Interviewer: The target is chloroplastic translation initiation factor IF-1: MKKQNLIDMEGTVTESLPNATFRACLDNGCQVLTHISGRMRRSYIRILPGDRVRVELSPYDLTKGRIIYRLRSRHTNNSQ

The starting antibody Fv, numbered sequentially along each chain, is: VH: EVKLVESEGGLVQPGSSMKFSCTASGFTLRDELVAWVRQVPGKGLEWVANINQGTDKTDYLDSLKSRFIISRDNAKNILYLQMSSLKSEDTATYYCARRQIQINNLYWGQGTTLTVSS VL: DIVMTQSQKFMSTSVGDRVSVTCKASQNVYLFLAWYQQKPGQSPKALIYSASNRASGVPDRFTGSGSGTDFTLTINNVQSEDLAYFCQQQLKNPHTFGGGTKLEIK

Predicted starting complex, target first:
Amino acid sequence: MKKQNLIDMEGTVTESLPNATFRACLDNGCQVLTHISGRMRRSYIRILPGDRVRVELSPYDLTKGRIIYRLRSRHTNNSQ
Amino acid sequence: EVKLVESEGGLVQPGSSMKFSCTASGFTLRDELVAWVRQVPGKGLEWVANINQGTDKTDYLDSLKSRFIISRDNAKNILYLQMSSLKSEDTATYYCARRQIQINNLYWGQGTTLTVSS
Amino acid sequence: DIVMTQSQKFMSTSVGDRVSVTCKASQNVYLFLAWYQQKPGQSPKALIYSASNRASGVPDRFTGSGSGTDFTLTINNVQSEDLAYFCQQQLKNPHTFGGGTKLEIK
């Protein structure tokens, strides 16, 4: 599957929310509401406030996105 | 009340260094994207450097990153711009600015003028 | 870097007129576009964010529109004063600005 019309940006998670959703501040200064990708969910990747992430944004709703990678964990002991 | 107050500008010779400070009140610098933006006389605005909210991640205009350093003192709520190897093209009014996370607009200081001339 | 072009450097107008200031991006910036107003001797002030949302305290005679590469600031009921208007893309650092458009009130 090819990504089309998606914006791929880095940011920092600022808040954990219910149902595997997260608020993130992108490097361009925008705040977005995100959820983790199905791949990350199947890999049991945990996302915590302070983590660096890569987010796909829809060009049709810039307030929402999908976390596709965890780039750097704020917590060095990221236990399950 | 939000305020951004830049330190005094100056006239310096090419090759000199200078440091601007920006004292913030009414908000916490660490909680917002903060930046330096300059306006060259008779020309447009140029984004110089920023520090992202909640982190120490910095970004610079590529042509300036070897000579300019942005930093902040969170305890004093002061944003700095250290400029070295100054050139005549660095002559500009420098604005301290912040971008509010919730409303995505810039709030600008009053600006401070740097003149780099022989 | 993303180049922002405001093709009209000066525009002559009269109080009460409707004017449109244009801004073109060198690549798709989606809705990541802001507009600022600058009066002589003052720092810029925010007008529009995310292409079409008015900043706090901005009257509704200012309207932002467009997406992608082509953006317009529409100013209804132009007020007296020489004023400059700048666009800025906010998609990527550096957040580049247009060269500005100055209204000249006759």

Designer: Every structure and outcome here is a computed prediction, not a measurement.

Interviewer: What does heavy-chain Leu33→Glu/Ile101→Val do?

Designer: Leu33 grazes target Asn28 and Gly29, and Ile101 rests on target Gln31. The mutant scores level with the parent, which stays. Both replacements keep much the same contacts.

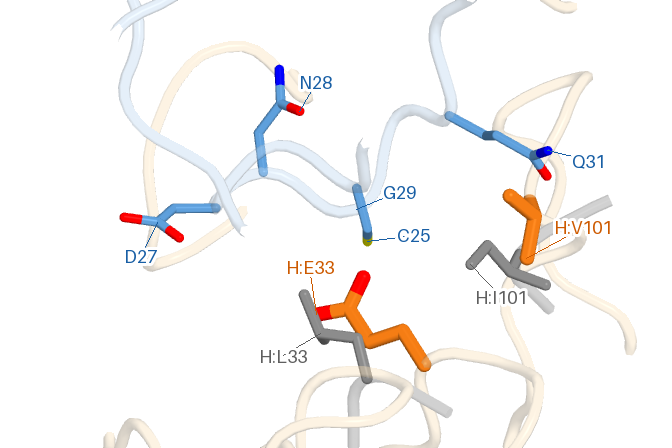
Heavy-chain Leu33→Glu/Ile101→Val near target Asn28, Gly29 and Gln31, with old side chains gray, new ones orange and target residues blue. Throughout, dashed lines are the polar contacts of just the one model drawn; a bond that most other predictions lack is treated as absent in the text.

Interviewer: And light-chain Tyr30→Met/Leu91→Arg?

Designer: Tyr30, in CDR-L1, lies against target Ile7, while Leu91, in CDR-L3, brushes target Met9 and Asn28. The modelled interface deteriorates. No reliable binding geometry emerges, and either mutation could be responsible.

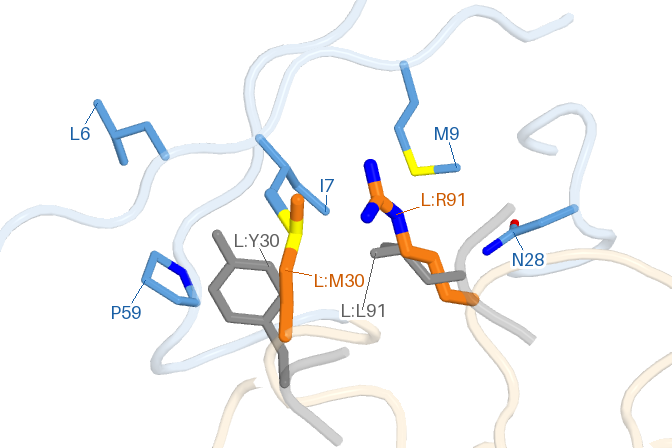
Light-chain Tyr30→Met/Leu91→Arg near target Ile7, Met9 and Asn28.

Interviewer: What about light-chain Leu31→Phe/His95→Tyr?

Designer: Leu31 sits against target Leu62, and His95 just reaches target Asn28. Predicted affinity holds steady, so the parent remains. Tyr95 packs against Asn28 and heavy-chain Asn52 gains a hydrogen bond to the target's Asp27 backbone, but Phe31 only skims Leu62. Gains and losses may cancel.

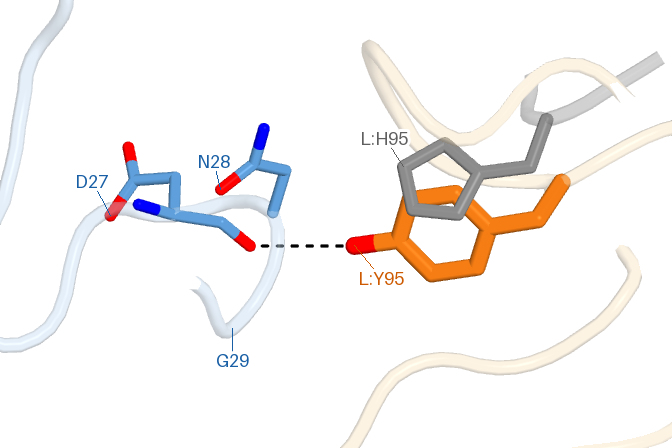
Light-chain His95→Tyr beside target Asp27, Asn28 and Gly29.

Interviewer: How does light-chain Phe32→Gly fare?

Designer: This CDR-L1 ring contacts target Cys30 and Leu62. Without it, the modelled interaction gets weaker and the binder's placement becomes uncertain. Glycine has no side chain, so it probably leaves that hydrophobic patch uncovered.

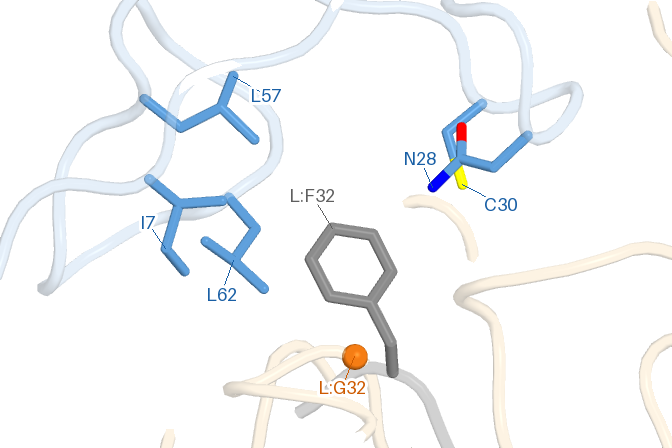
Light-chain Phe32→Gly near target Cys30 and Leu62.

Interviewer: Take heavy-chain Arg99→Lys/Asn104→Phe with light-chain Leu31→Asn/Leu91→Gly.

Designer: In CDR-H3, Arg99 hydrogen-bonds to the target's Asn28 backbone and rests on Gly29, while Asn104 grazes target Cys30. Leu31 meets target Leu62, and Leu91 brushes Met9 and Asn28. The predicted effect is negative. The complex has no dependable geometry, and the mutations cannot be judged separately.

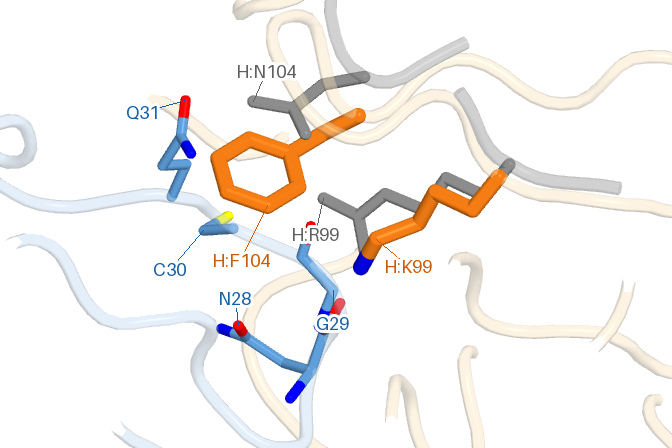
Heavy-chain Arg99→Lys/Asn104→Phe, overlaid on the parent's pose, near target Asn28, Gly29 and Cys30.

Interviewer: What happens with heavy-chain Leu33→Phe/Thr55→Gly?

Designer: Leu33, in CDR-H1, only skims target Asn28 and Gly29, and Thr55, in CDR-H2, has no consistent contact. The modelled interface improves, making this the new parent. The binder shifts, and Phe33 packs against target Cys25, Asn28 and Gly29. Heavy-chain Asn104 now meets target Cys30 and Gln31, hydrogen-bonding to the latter's backbone. A broad ring plausibly suits the exposed backbone around Gly29, though Gly55 could contribute without touching the target.

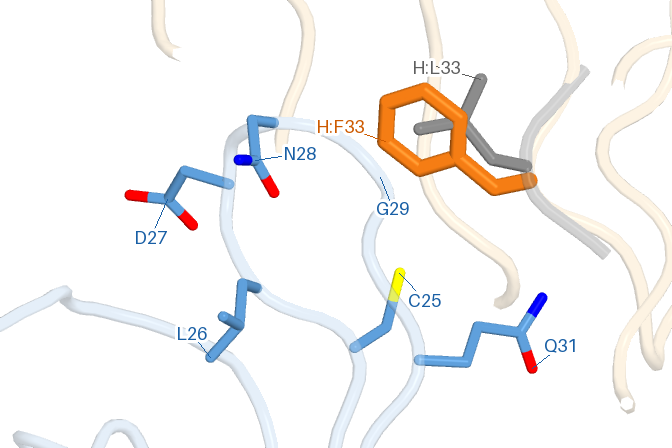
Heavy-chain Leu33→Phe near target Cys25, Asn28 and Gly29, with the old binder overlaid on the new pose.

Interviewer: And heavy-chain Ile101→Asn?

Designer: Ile101 leans on target Gln31. The predicted effect is neutral, and the parent stays. Asn101 hardly reaches Gln31 and heavy-chain Asn104 loses its new contacts, suggesting that these matter little.

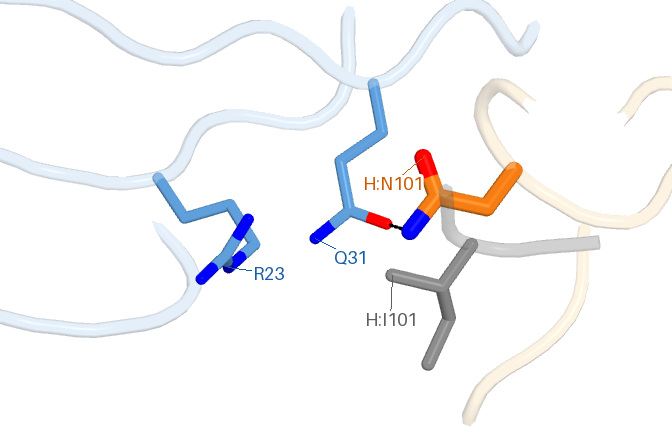
Heavy-chain Ile101→Asn near target Arg23 and Gln31.

Interviewer: What about light-chain Leu91→Arg alone?

Designer: In this parent, Leu91's backbone hydrogen-bonds to target Asn28. Predicted affinity falls sharply. No convincing pose remains, perhaps because a long, charged side chain fits badly beside the target's hydrophobic Met9.

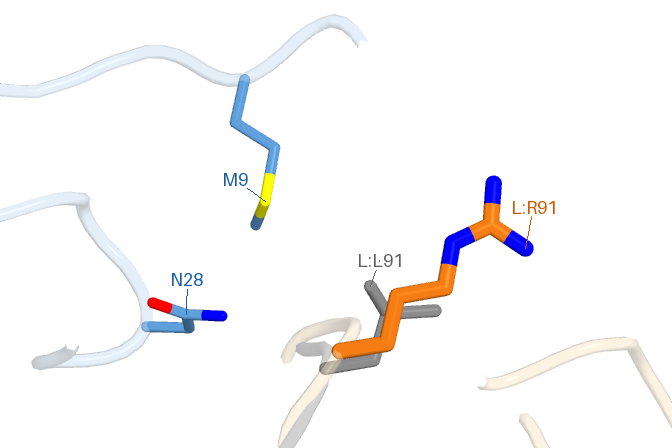
Light-chain Leu91→Arg near target Met9 and Asn28.

Interviewer: And light-chain Leu91→Ile?

Designer: The same leucine is replaced, with its backbone bond to target Asn28. This mutant scores far below the parent, again without a settled pose. Hydrophobicity alone seems insufficient: isoleucine branches next to the backbone and may disturb the geometry of that bond.

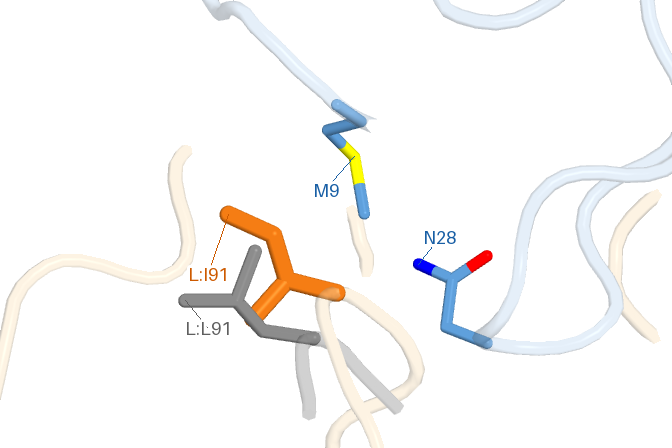
Light-chain Leu91→Ile, overlaid on the parent's pose, near target Met9 and Asn28.

Interviewer: How about heavy-chain Ile101→Asn with light-chain Tyr30→Leu?

Designer: Ile101 contacts target Gln31, and Tyr30 contacts target Ile7. The modelled interaction gets much weaker. Leu30 still meets Ile7 and Asn101 hydrogen-bonds to Gln31, while heavy-chain Phe33 loses target Cys25 amid other gains and losses. Since Asn101 alone is neutral, losing the tyrosine ring is the likelier cause, though the contacts don't explain so large a drop.

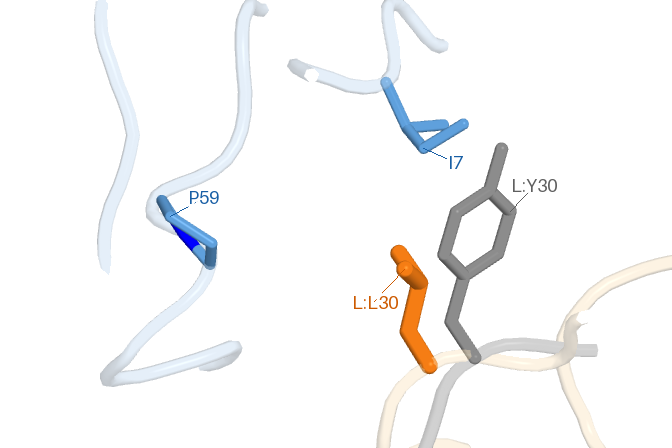
Light-chain Tyr30→Leu near target Ile7 and Pro59.

Interviewer: What comes of heavy-chain Phe33→Met with light-chain Phe32→Leu?

Designer: Phe33 covers target Cys25, Asn28 and Gly29, while Phe32 spans target Met9, Cys30 and Leu62. Predicted affinity falls. Met33 meets only Asp27, and Leu32 only Leu62. Heavy-chain Asp56 gains a salt bridge with target Arg72, but heavy-chain Asp59 approaches the like-charged Asp27. Aliphatic side chains apparently cover less than the rings, although neither loss is isolated.

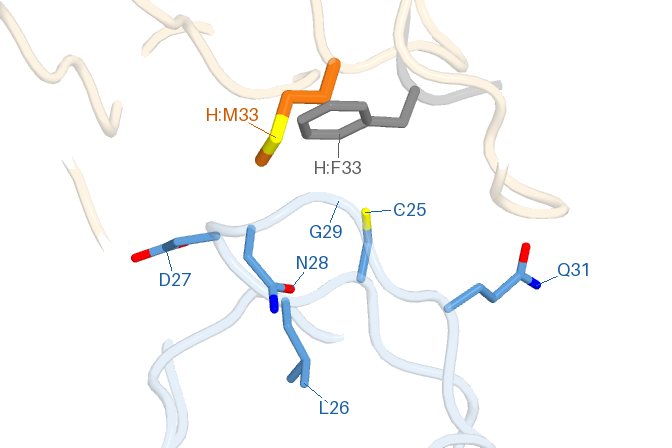
Heavy-chain Phe33→Met near target Cys25, Asp27, Asn28 and Gly29.

Interviewer: Consider heavy-chain Phe33→Arg/Asn104→Gly with light-chain Phe32→Asn/Leu91→Met.

Designer: The two rings cover those same patches, Asn104 contacts target Cys30 and Gln31, and Leu91's backbone bonds to target Asn28. The modelled interface deteriorates severely. The binder finds no reliable position. Making both aromatic sites polar is a plausible cause, but the other mutations may share the blame.

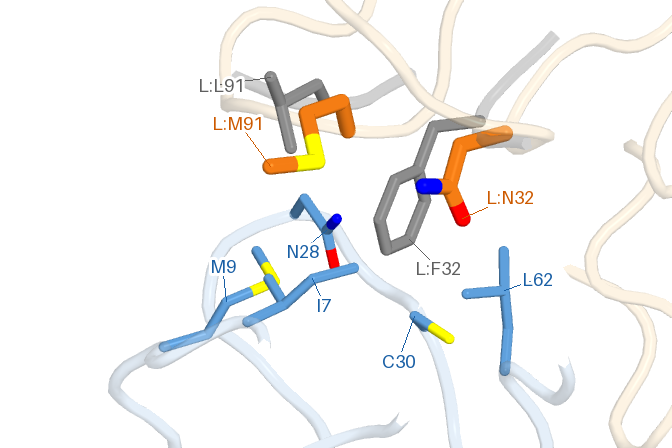
Light-chain Phe32→Asn/Leu91→Met, overlaid on the parent's pose, near target Met9, Asn28, Cys30 and Leu62.

Interviewer: What does heavy-chain Arg99→Leu do?

Designer: Arg99 hydrogen-bonds to the backbone of target Asn28 and Gly29 and rests against Gly29. The mutant scores above the parent and replaces it. Leu99 keeps the Gly29 packing, while light-chain Asn93 and His95 gain hydrogen bonds to the target backbone at Asp27 and Asn28, respectively. Leucine may spare the cost of burying a charge while letting CDR-L3 satisfy the loop's backbone. The gain comes despite heavy-chain Lys57 nearing the like-charged target Arg52.

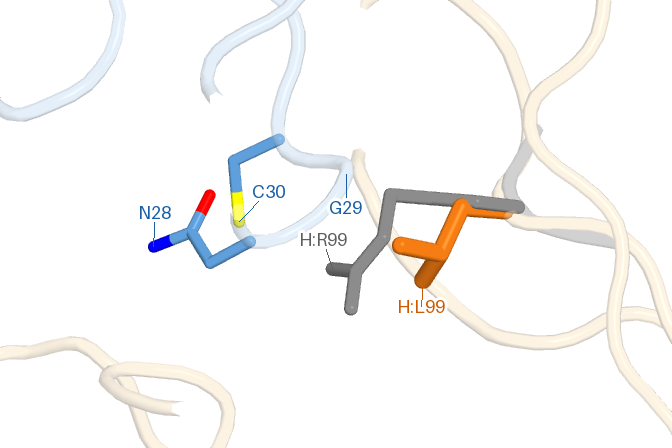
Heavy-chain Arg99→Leu beside target Asn28, Gly29 and Cys30.

Interviewer: And heavy-chain Gly54→Ala with light-chain Asn93→Pro?

Designer: Gly54 makes no lasting contact, and Asn93 bonds to the target's Asp27 backbone. Here the predicted effect is negative. Pro93 loses that bond and the binder shifts. Heavy-chain Gln102 gains target Cys30, Gln31 and Thr63, but heavy-chain Phe33 leaves Cys25 and Leu99 leaves Gly29. Either mutation might alter a loop's shape.

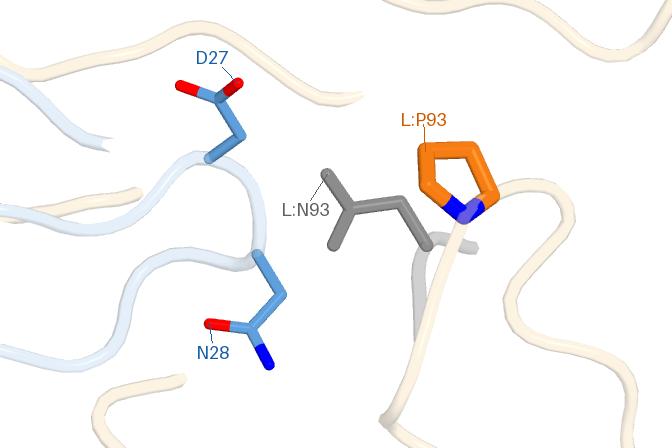
Light-chain Asn93→Pro near target Asp27 and Asn28.

Interviewer: What about heavy-chain Gln100→Ser/Ile101→Asn with light-chain Leu91→Phe/Asn93→Pro?

Designer: Gln100 has no stable contact, and Ile101 rests on target Gln31. Leu91 meets target Met9 and bonds to Asn28, while Asn93 bonds to Asp27. Predicted affinity rises, and this becomes the parent. Ser100 hydrogen-bonds to the target's Gly29 backbone, and Phe91 preserves both of leucine's interactions. Asn101 and Pro93 make no consistent contact. Heavy-chain Phe33 adds target Asp27, and the Lys57 approach to Arg52 disappears, though Leu99 loses Gly29. The serine bond and the new ring may help, but neither can be credited alone. Pro93 is evidently tolerable in this combination.

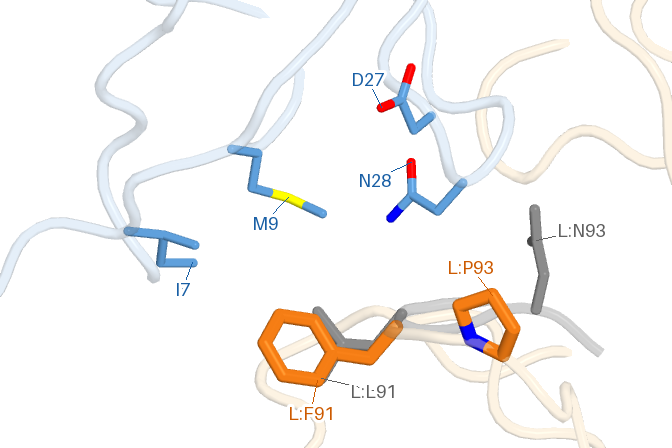
Light-chain Leu91→Phe/Asn93→Pro near target Met9, Asp27 and Asn28.

Interviewer: Which design is best overall?

Designer: That one. It carries heavy-chain Leu33→Phe/Thr55→Gly/Arg99→Leu/Gln100→Ser/Ile101→Asn and light-chain Leu91→Phe/Asn93→Pro. It scores far above the start, though its predicted interface is only moderately certain.

Its sequence is: VH: EVKLVESEGGLVQPGSSMKFSCTASGFTLRDEFVAWVRQVPGKGLEWVANINQGGDKTDYLDSLKSRFIISRDNAKNILYLQMSSLKSEDTATYYCARLSNQINNLYWGQGTTLTVSS VL: DIVMTQSQKFMSTSVGDRVSVTCKASQNVYLFLAWYQQKPGQSPKALIYSASNRASGVPDRFTGSGSGTDFTLTINNVQSEDLAYFCQQQFKPPHTFGGGTKLEIK

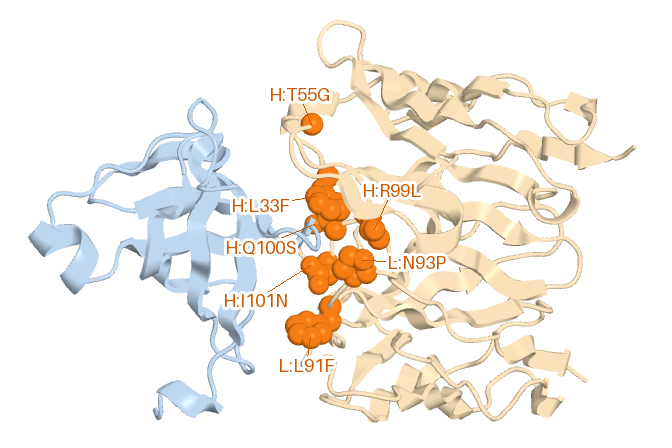
The final complex, with the target pale blue, the binder pale orange and side chains that differ from the start as orange spheres.

Interviewer: What does this target want from a binder?

Designer: The predictions favor gripping the target's Asp27–Gly29 loop with aromatic rings and hydrogen bonds involving the backbone. Heavy-chain Phe33 covers that loop and Cys25, heavy-chain Ser100 bonds to Gly29, and the backbones of light-chain Gln90 and Phe91 bond to Asn28.

Alongside, the hydrophobic patch of target Ile7, Met9, Cys30 and Leu62 appears to suit light-chain Tyr30, Phe32 and Phe91, with leucine also workable at 91. Heavy-chain 99 does better with leucine than arginine, while heavy-chain 101 is permissive.

The predictions argue against arginine or isoleucine at light-chain 91 and against stripping the ring from light-chain 32. On evidence from combined mutations only, they also discourage giving up the rings at light-chain 30 and heavy-chain 33.